# Antibody Fv variants against a DUF1232 domain-containing protein

The target is a DUF1232 domain-containing protein from Methanobacteriaceae.

Target sequence: MEVDFKDYYDTLVNNLNCFEGEYDSFIDYGPSLYKLLCDCLNSKQLSSGLRLNISAAIAYYVVPMDIIPEQVFGPYGYIDDIYISVYVLRKVVNQYGYDFLQDLWTDDESIEDVLNTCFEESVKILQDQVDDILSYVGLID

Starting Fv, numbered sequentially along each chain: VH: QVQLVQSGAEVKKPGSSVKVSCKASGGTFSKYDYHWVRQAPGQGLEWIGRIRLRRGKINYNQKFKGRATITADKSTSTAYMELSSLRSEDTAVYYCARTGTWANLLLGYWGQGTLVTVSS VL: QIQLTQSPSSLSASVGDRVTITCSASSSVFGLYWYQQKPGKAPKAWIYYTNNLASGVPSRFSGSGSGTDYTLTISSLQPEDFATYYCQQGGSYPRTFGGGTKVEIK

This is the structural model for those sequences.
């Protein structure tokens, strides 16, 4: 099977559009953050540590720990994906600055505001589970 | 400061329609979700539907589908709910409510309510 | 649709009492939301995501629960806490509310 990054982005978007329920608006950034992670890998040479971190975040969208079961809660299954993405993208910011991400970011909003909002909202929901999630994907020990 | 100001009380006959307005101030109108919730006298709260302006999506409680119409006018920062084919059991206070920017499951800001009385 | 059953429908308690209100969902929900409503007034947001207090809510209020069973607790009831409290779920359509719990001060 051949998987295109664009096709999986479209799958993530379609899952939100087809959901017969309501979810918090920051969850709409789930697909956009996935795309940003992929664009980071495609646009510039990254340190090997960042490449592993970004790859872990991308892989988590595909095979999540399932802390928030998607089959029960639908788009709420993106919340841990969003948290991991922001965790990794903040490391990218520490090394390359916000302008690097802003140039790749296709939406009108400031990427700094998006990352801060997504971090704050996901932590309110995940609370103490954030350490388990980061340990599962290998981003902390 | 967020403010939701609704149109005034209405008395309607069975079979007619009512359109309630909700003028919003504080923040950018198109960034929010606007919900309609009603409360019959002495009763609990009942969700009618919402419009998500950020995504242009409208959802209705199936109980009201076909009778309720939710719209918005961005130029006047006003949300509307129209309920048709009114019956006496539609007598209620109709509230508009706005969410926060990102926490859309909490109805954080409420209008003052509009009493709609349906009597023959 | 998910039905929310609140218990009790009303209660009387003295200032200083610990008050607990329950909300049971007909199937598992992703967190629960609470509103306070005083007579003749619109509801006010009170608790979100089960245990987070809305802005301006006194710390004597708390929420807990998971799955289908949720509670709102007032640790030391005050005269201004006289109101009806409603639970709400929003993740499944239609968005539904509990029947309300009227809290009266003796």
């Amino acid at each position: 099977m051949e998987v295109d990054f664009k096709d999986y982005y479209d799958t993530l978007v379609n899952n939100l559009n087809c959901f017969e329920g309501e979810y918090d608006s920051f969850i709409d950034y789930g697909p956009s953050l996935y795309k940003l992670l992929c664009d980071c890998l495609n646009s510039k040479q990254l340190s090997s540590g960042l490449r592993l971190n970004i790859s872990a975040a991308i892989a988590y969208y595909v095979v999540p720990m399932d802390i928030i079961p998607e089959q029960v809660f639908g788009p709420y299954g993106y919340i841990d994906d969003i948290y991991i993405s922001v965790y990794v993208l903040r490391k990218v910011v520490n090394q390359y600055g916000y302008d690097f991400l802003q140039d790749l970011w296709t939406d009108d909003e400031s990427i700094e505001d998006v990352l801060n909002t997504c971090f704050e909202e996901s932590v309110k929901i995940l609370q103490d589970q954030v350490d388990d999630i980061l340990s599962y994907v290998g981003l902390i020990d | 400061q967020v403010q939701l100001v609704q149109s005034g009380a209405e008395v309607k006959k069975p079979g007619s329609s009512v359109k309630v307005s909700c003028k919003a101030s504080g923040g950018t109108f198109s960034k929010y979700d606007y919900h309609w919730v009603r409360q019959a006298p002495g009763q609990g709260l009942e969700w009618i539907g919402r419009i998500r302006l950020r995504r242009g999506k409208i959802n209705y409680n199936q109980k009201f589908k076909g009778r309720a119409t939710i719209t918005a006018d961005k130029s006047t920062s006003t949300a509307y709910m129209e309920l048709s084919s009114l019956r006496s059991e539609d007598t209620a206070v109709y509230y508009c409510a706005r969410t926060g920017t990102w926490a859309n499951l909490l109805l954080g800001y409420w209008g003052q309510g509009t009493l709609v009385t349906v009597s023959s | 649709q998910i039905q929310l059953t609140q218990s009790p429908s009303s209660l009387s308690a003295s200032v200083g009492d610990r008050v607990t209100i329950t909300c049971s969902a007909s199937s598992s929900v992703f967190g629960l939301y609470w509103y306070q409503q005083k007579p003749g007034k619109a509801p006010k947001a009170w608790i979100y995501y089960t245990n987070n207090l809305a802005s301006g809510v006194p710390s004597r209020f708390s929420g807990s629960g998971s799955g289908t069973d949720y509670t709102l607790t007032i640790s030391s009831l005050q005269p201004e806490d006289f109101a009806t409290y409603y639970c709400q779920q929003g993740g499944s359509y239609p968005r539904t509310f509990g029947g309300g719990t009227k809290v009266e001060i003796k």

All structures and binding effects described here are computed predictions, not laboratory measurements.

## 1. Light R95K

If light R95K is introduced into CDR-L3, binding is predicted to weaken. Lysine keeps the positive charge, but neither this variant nor the starting design can be placed reliably on the target, so contacts cannot explain the drop. The starting design remains the running best.

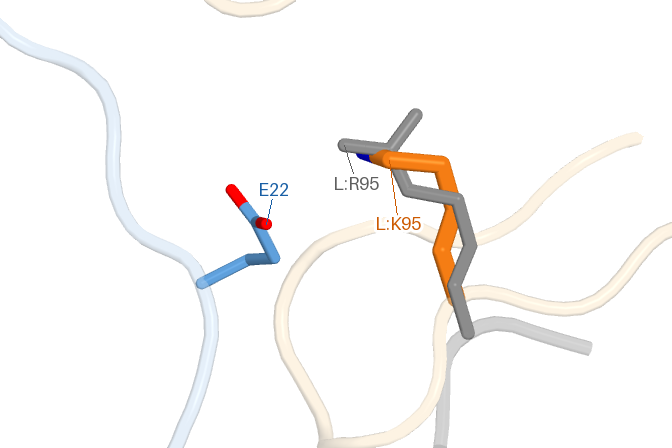
Light R95K near target E22, with the old side chain in gray, the new one in orange and the target in blue. Each close-up shows one of several predicted models, with close polar atoms joined by dashes; the description keeps to bonds found in a majority of the models.

## 2. Heavy R52Y and light F30Y

The variant with heavy R52Y and light F30Y loses predicted affinity. CDR-H2 gives up a positive charge and a CDR-L1 ring gains a hydroxyl. There is still no dependable binding mode to interpret, and neither mutation is kept.

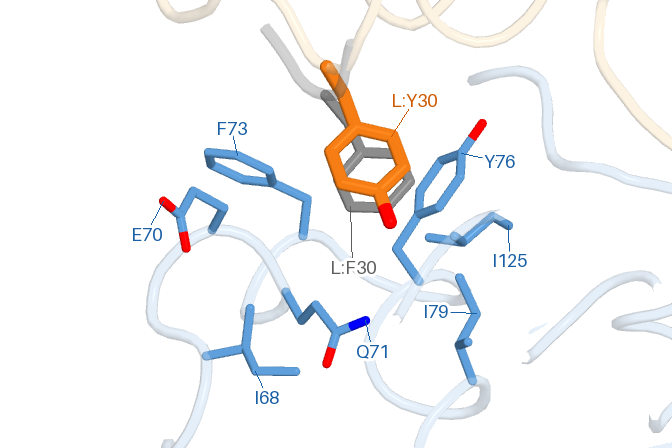
Light F30Y among target I68, F73, Y76, I79 and I125.

## 3. Light S92G and R95L

All told, the variant with light S92G and R95L is predicted to bind far more strongly, and it becomes the running best. The Fv now settles into a defined position, with CDR-L3 against target loop residue E22. Light G92 forms a backbone-to-backbone hydrogen bond with that glutamate, and light L95 rests against it.

Glycine may let the loop turn its backbone toward the target, while leucine may fit where a long, charged side chain does not. This step cannot separate their contributions.

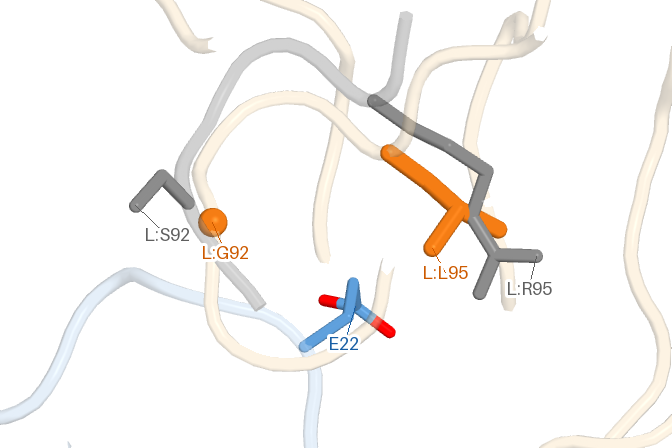
Light S92G and R95L beside target E22.

## 4. Light G90T

In the predictions, light G90T appears to compromise binding, and it is dropped. Light G90 only grazes target E22 and Y76, and threonine grazes just Y76. Elsewhere, light Y93 gains contact with target G21, but light G92 and heavy R54 lose their hydrogen bonds to the backbone of target E22 and S25, respectively. Light Y49 also stops packing against target E121. The branched side chain may reshape CDR-L3 enough to shift the whole Fv.

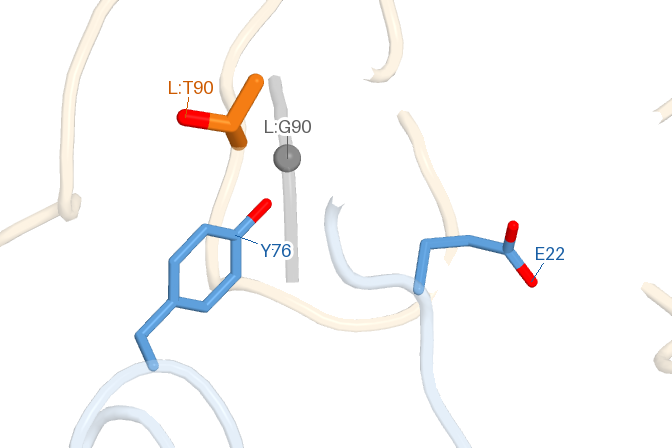
Light G90T with target E22 and Y76.

## 5. Heavy R52Y

If heavy R52Y is introduced alone, binding is expected to weaken sharply. The arginine hydrogen-bonds to the backbone of target Y23, lies against S25 and forms a salt bridge with D28. With tyrosine, no reliable complex forms in the model, plausibly because a neutral, rigid ring cannot replace that charge and reach. Heavy R52 stays.

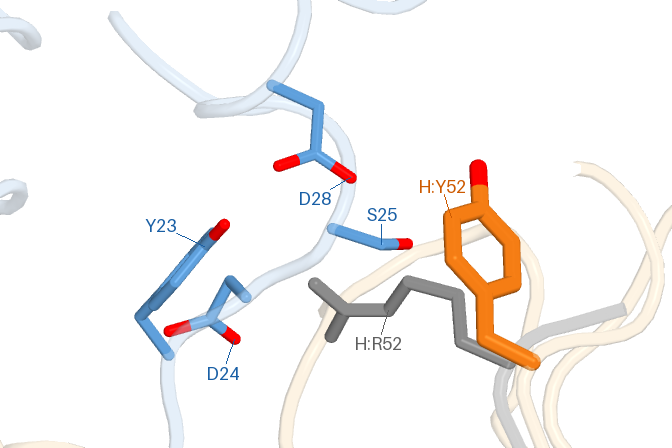
Heavy R52Y laid onto the running best's pose, with target Y23, D24, S25 and D28.

## 6. Heavy R50I and light F30V

The variant with heavy R50I and light F30V suffers a large loss of predicted affinity and is set aside. In the running best, heavy R50 forms a salt bridge with target E22, and light F30 sits in a hydrophobic patch of target I68, F73, Y76, I79 and I125. The variant's placement is uncertain. Losing the charge pair, underfilling the patch, or both could be responsible.

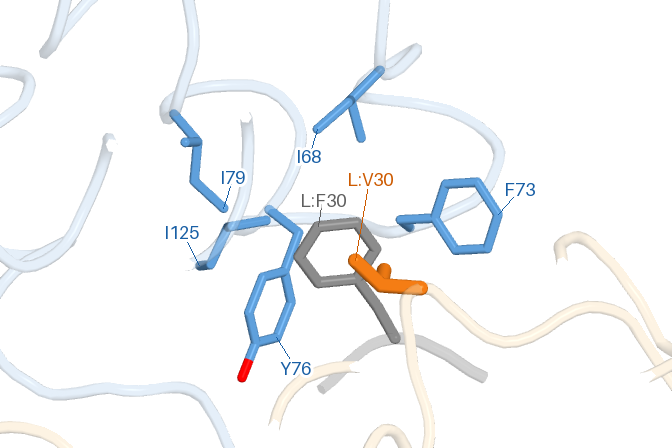
Light F30V with target I68, F73, Y76, I79 and I125.

## 7. Heavy A103G

Overall, the heavy A103G variant is predicted to bind about as well as the running best, which keeps its place. Alanine and glycine at this CDR-H3 position both hydrogen-bond through their backbone to that of target S25 and F26. The methyl group's contact with target E121 disappears, while heavy T101 gains a hydrogen bond to that residue, perhaps in compensation.

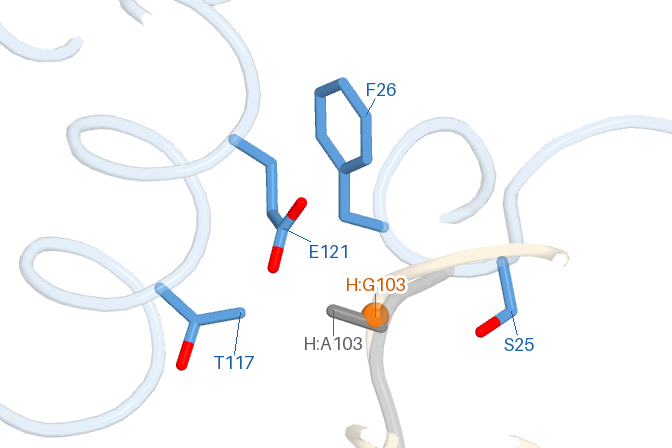
Heavy A103G near target S25, F26, T117 and E121.

## 8. Heavy A103L and light Y49K

As modelled, heavy A103L with light Y49K appears to compromise binding severely, and neither is kept. The variant has no well-defined binding mode. Leucine may crowd the close backbone pairing with target S25 and F26. Lysine, though complementary in charge to the nearby acids, replaces a tyrosine that hydrogen-bonds to target D24 and E121 and also lies against K124 and I125. Either mutation could account for the loss.

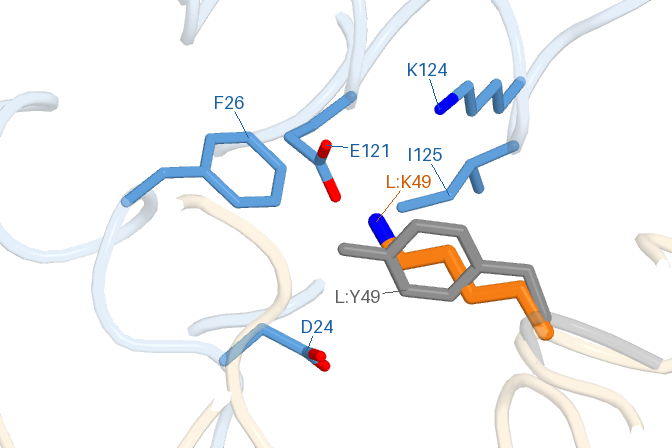
Light Y49K laid onto the running best's pose, with target D24, E121, K124 and I125.

## 9. Heavy A103V

If heavy A103V is introduced, predicted binding falls steeply, so alanine stays. Added bulk at this position alone is enough to leave the Fv without a settled placement. Since glycine is tolerated, the likely reason is that branched valine keeps the backbone from approaching target S25 and F26.

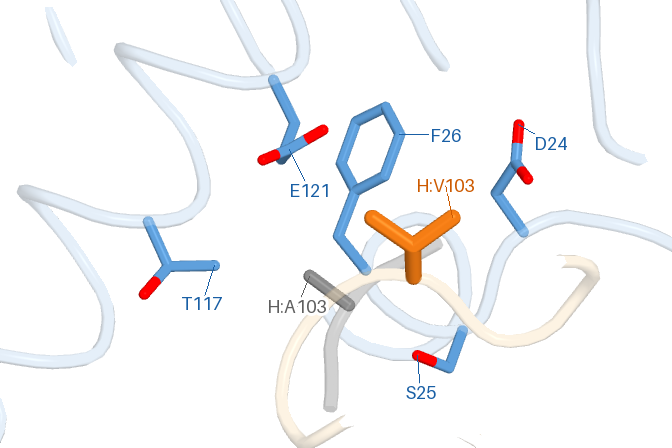
Heavy A103V with target D24, S25, F26, T117 and E121.

## 10. Heavy N59Y

The heavy N59Y variant loses much of its computed affinity and is not carried forward. The CDR-H2 asparagine hydrogen-bonds to target E22 and to the backbone of E20. With tyrosine the complex is poorly defined, suggesting that a large ring cannot stand in for a compact amide against this loop.

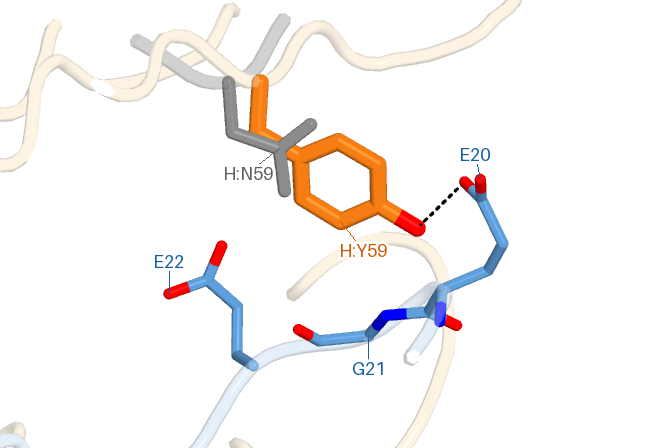
Heavy N59Y beside target E20, G21 and E22.

## 11. Heavy A103S and light Y93L

All told, the variant with heavy A103S and light Y93L is predicted to bind far more weakly, and the running best is unchanged. Serine adds a hydroxyl where alanine touches target E121, and leucine replaces a ring that rests on target E20. The variant cannot be positioned with confidence, and it is unclear whether crowding, the lost ring or both are at fault.

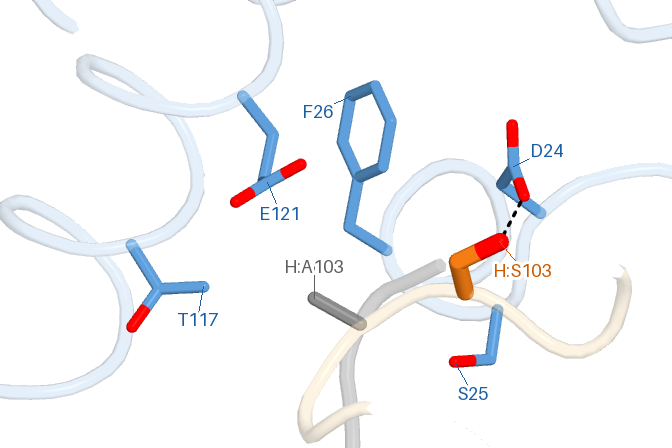
Heavy A103S near target D24, S25, F26, T117 and E121.

## 12. Light N51R and N52Y

In the predictions, light N51R with N52Y appears to boost binding, and both CDR-L2 mutations join the running best. Light R51 retains a hydrogen bond to target Q127 and now also packs against it. Light Y52 keeps the contact with target K124 and adds a hydrogen bond to its backbone. The longer side chains seem to cover this helix end more fully, outweighing the loss of light Y49's hydrogen bond to target D24. Neither is tested alone.

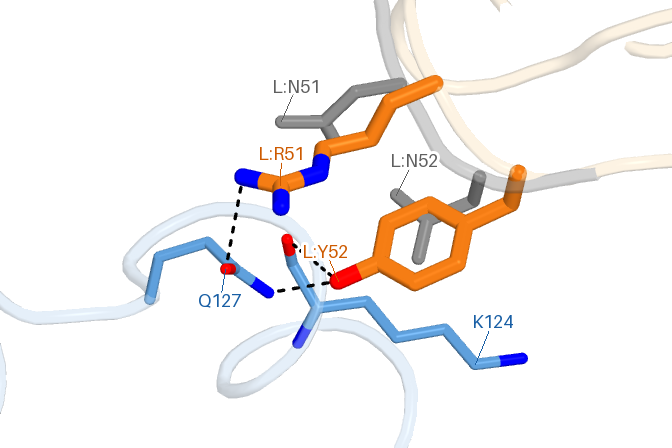
Light N51R and N52Y with target K124 and Q127.

## 13. Light G31L

If light G31L is introduced, binding is predicted to improve, and this variant becomes the running best. The CDR-L1 glycine makes no consistent contact, whereas leucine reaches target Y76 and I125, in the patch that light F30 occupies. Burying more of this nonpolar surface probably explains the gain, even though light Y49 no longer lies against target D24.

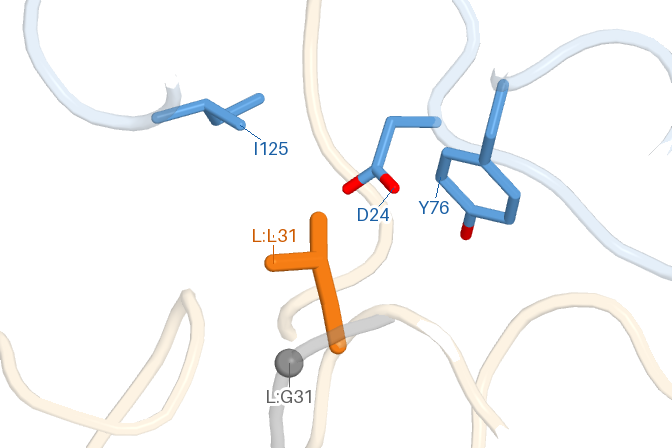
Light G31L with target D24, Y76 and I125.

## 14. Light R51G and Y52V

The variant with light R51G and Y52V roughly keeps its predicted affinity and does not displace the running best. These positions lose their hydrogen bonds to target Q127 and the K124 backbone, and heavy R54 stops packing against target Y29. Light V52 still touches target K124, which light Y48 now packs against too. That packing may offset the losses, and the exposed hydrogen bonds appear dispensable.

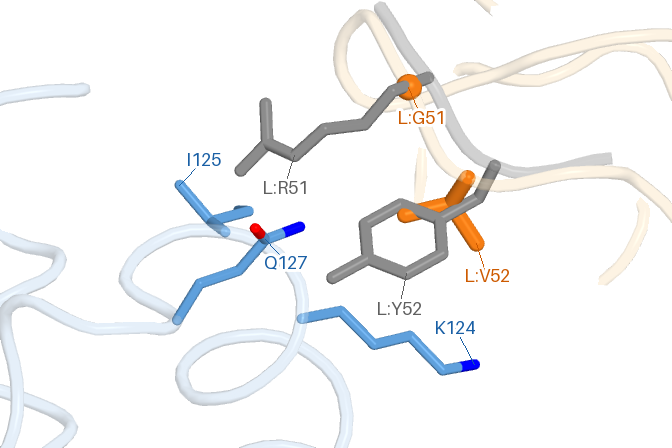
Light R51G and Y52V near target K124, I125 and Q127.

## 15. Heavy R52G and light Y52R

Taken together, heavy R52G and light Y52R are predicted to weaken binding greatly, and neither is kept. No reliable placement remains. Glycine removes the side chain that pairs with target D28, while the new arginine brings positive charge near target K124. Step 5 makes the heavy mutation a likely cause, though the light one may contribute.

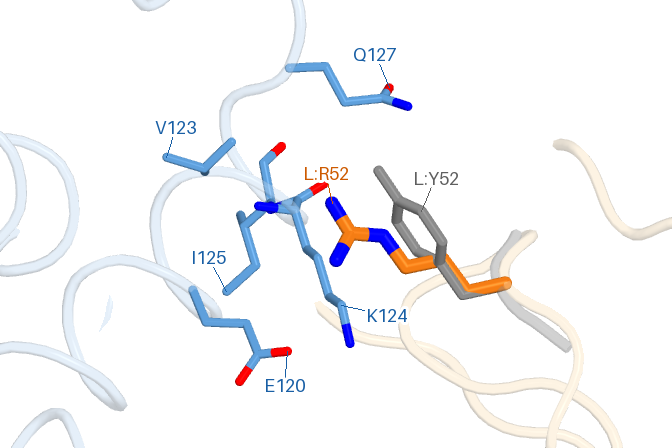
Light Y52R laid onto the running best's pose, with target E120, K124, I125 and Q127.

## The overall best design

The design from step 13 is the overall best. It carries light G31L, N51R, N52Y, S92G and R95L, has a confidently modelled interface, and is predicted to bind far better than the starting design.

Final sequence: VH: QVQLVQSGAEVKKPGSSVKVSCKASGGTFSKYDYHWVRQAPGQGLEWIGRIRLRRGKINYNQKFKGRATITADKSTSTAYMELSSLRSEDTAVYYCARTGTWANLLLGYWGQGTLVTVSS VL: QIQLTQSPSSLSASVGDRVTITCSASSSVFLLYWYQQKPGKAPKAWIYYTRYLASGVPSRFSGSGSGTDYTLTISSLQPEDFATYYCQQGGGYPLTFGGGTKVEIK

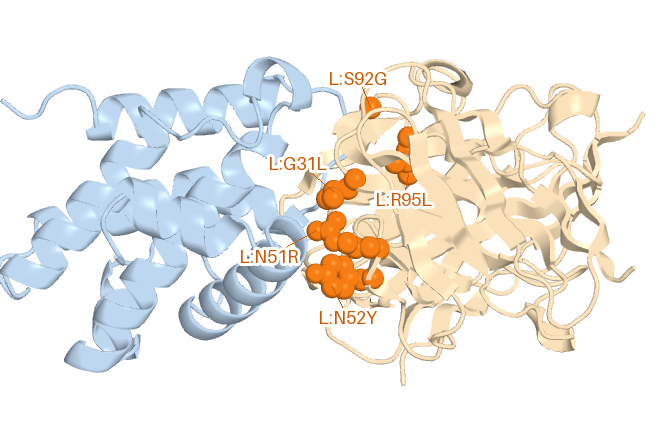
The whole final complex, with the target in pale blue, the binder in pale orange and the side chains that differ from the start as orange spheres.

## What this target wants from a binder

Along the acidic stretch from target E20 to D28, the predictions favor arginine at heavy 52, asparagine at heavy 59 and probably arginine at heavy 50. Opposite charge is not preferred everywhere: beside target E22, light G92 with L95 far outperforms serine with arginine. Close approach seems to need small residues, namely alanine or glycine at heavy 103 and glycine at light 90.

On the hydrophobic patch around target Y76 and I125, the predictions favor leucine at light 31 next to light F30. The rings of light F30, Y49 and Y93 look worth keeping, although each is changed only alongside another mutation. Light 51 and 52 are more flexible, with arginine and tyrosine faring about the same as glycine and valine.

The predictions disfavor branched side chains at heavy 103 and light 90, and tyrosine in place of heavy R52 or N59.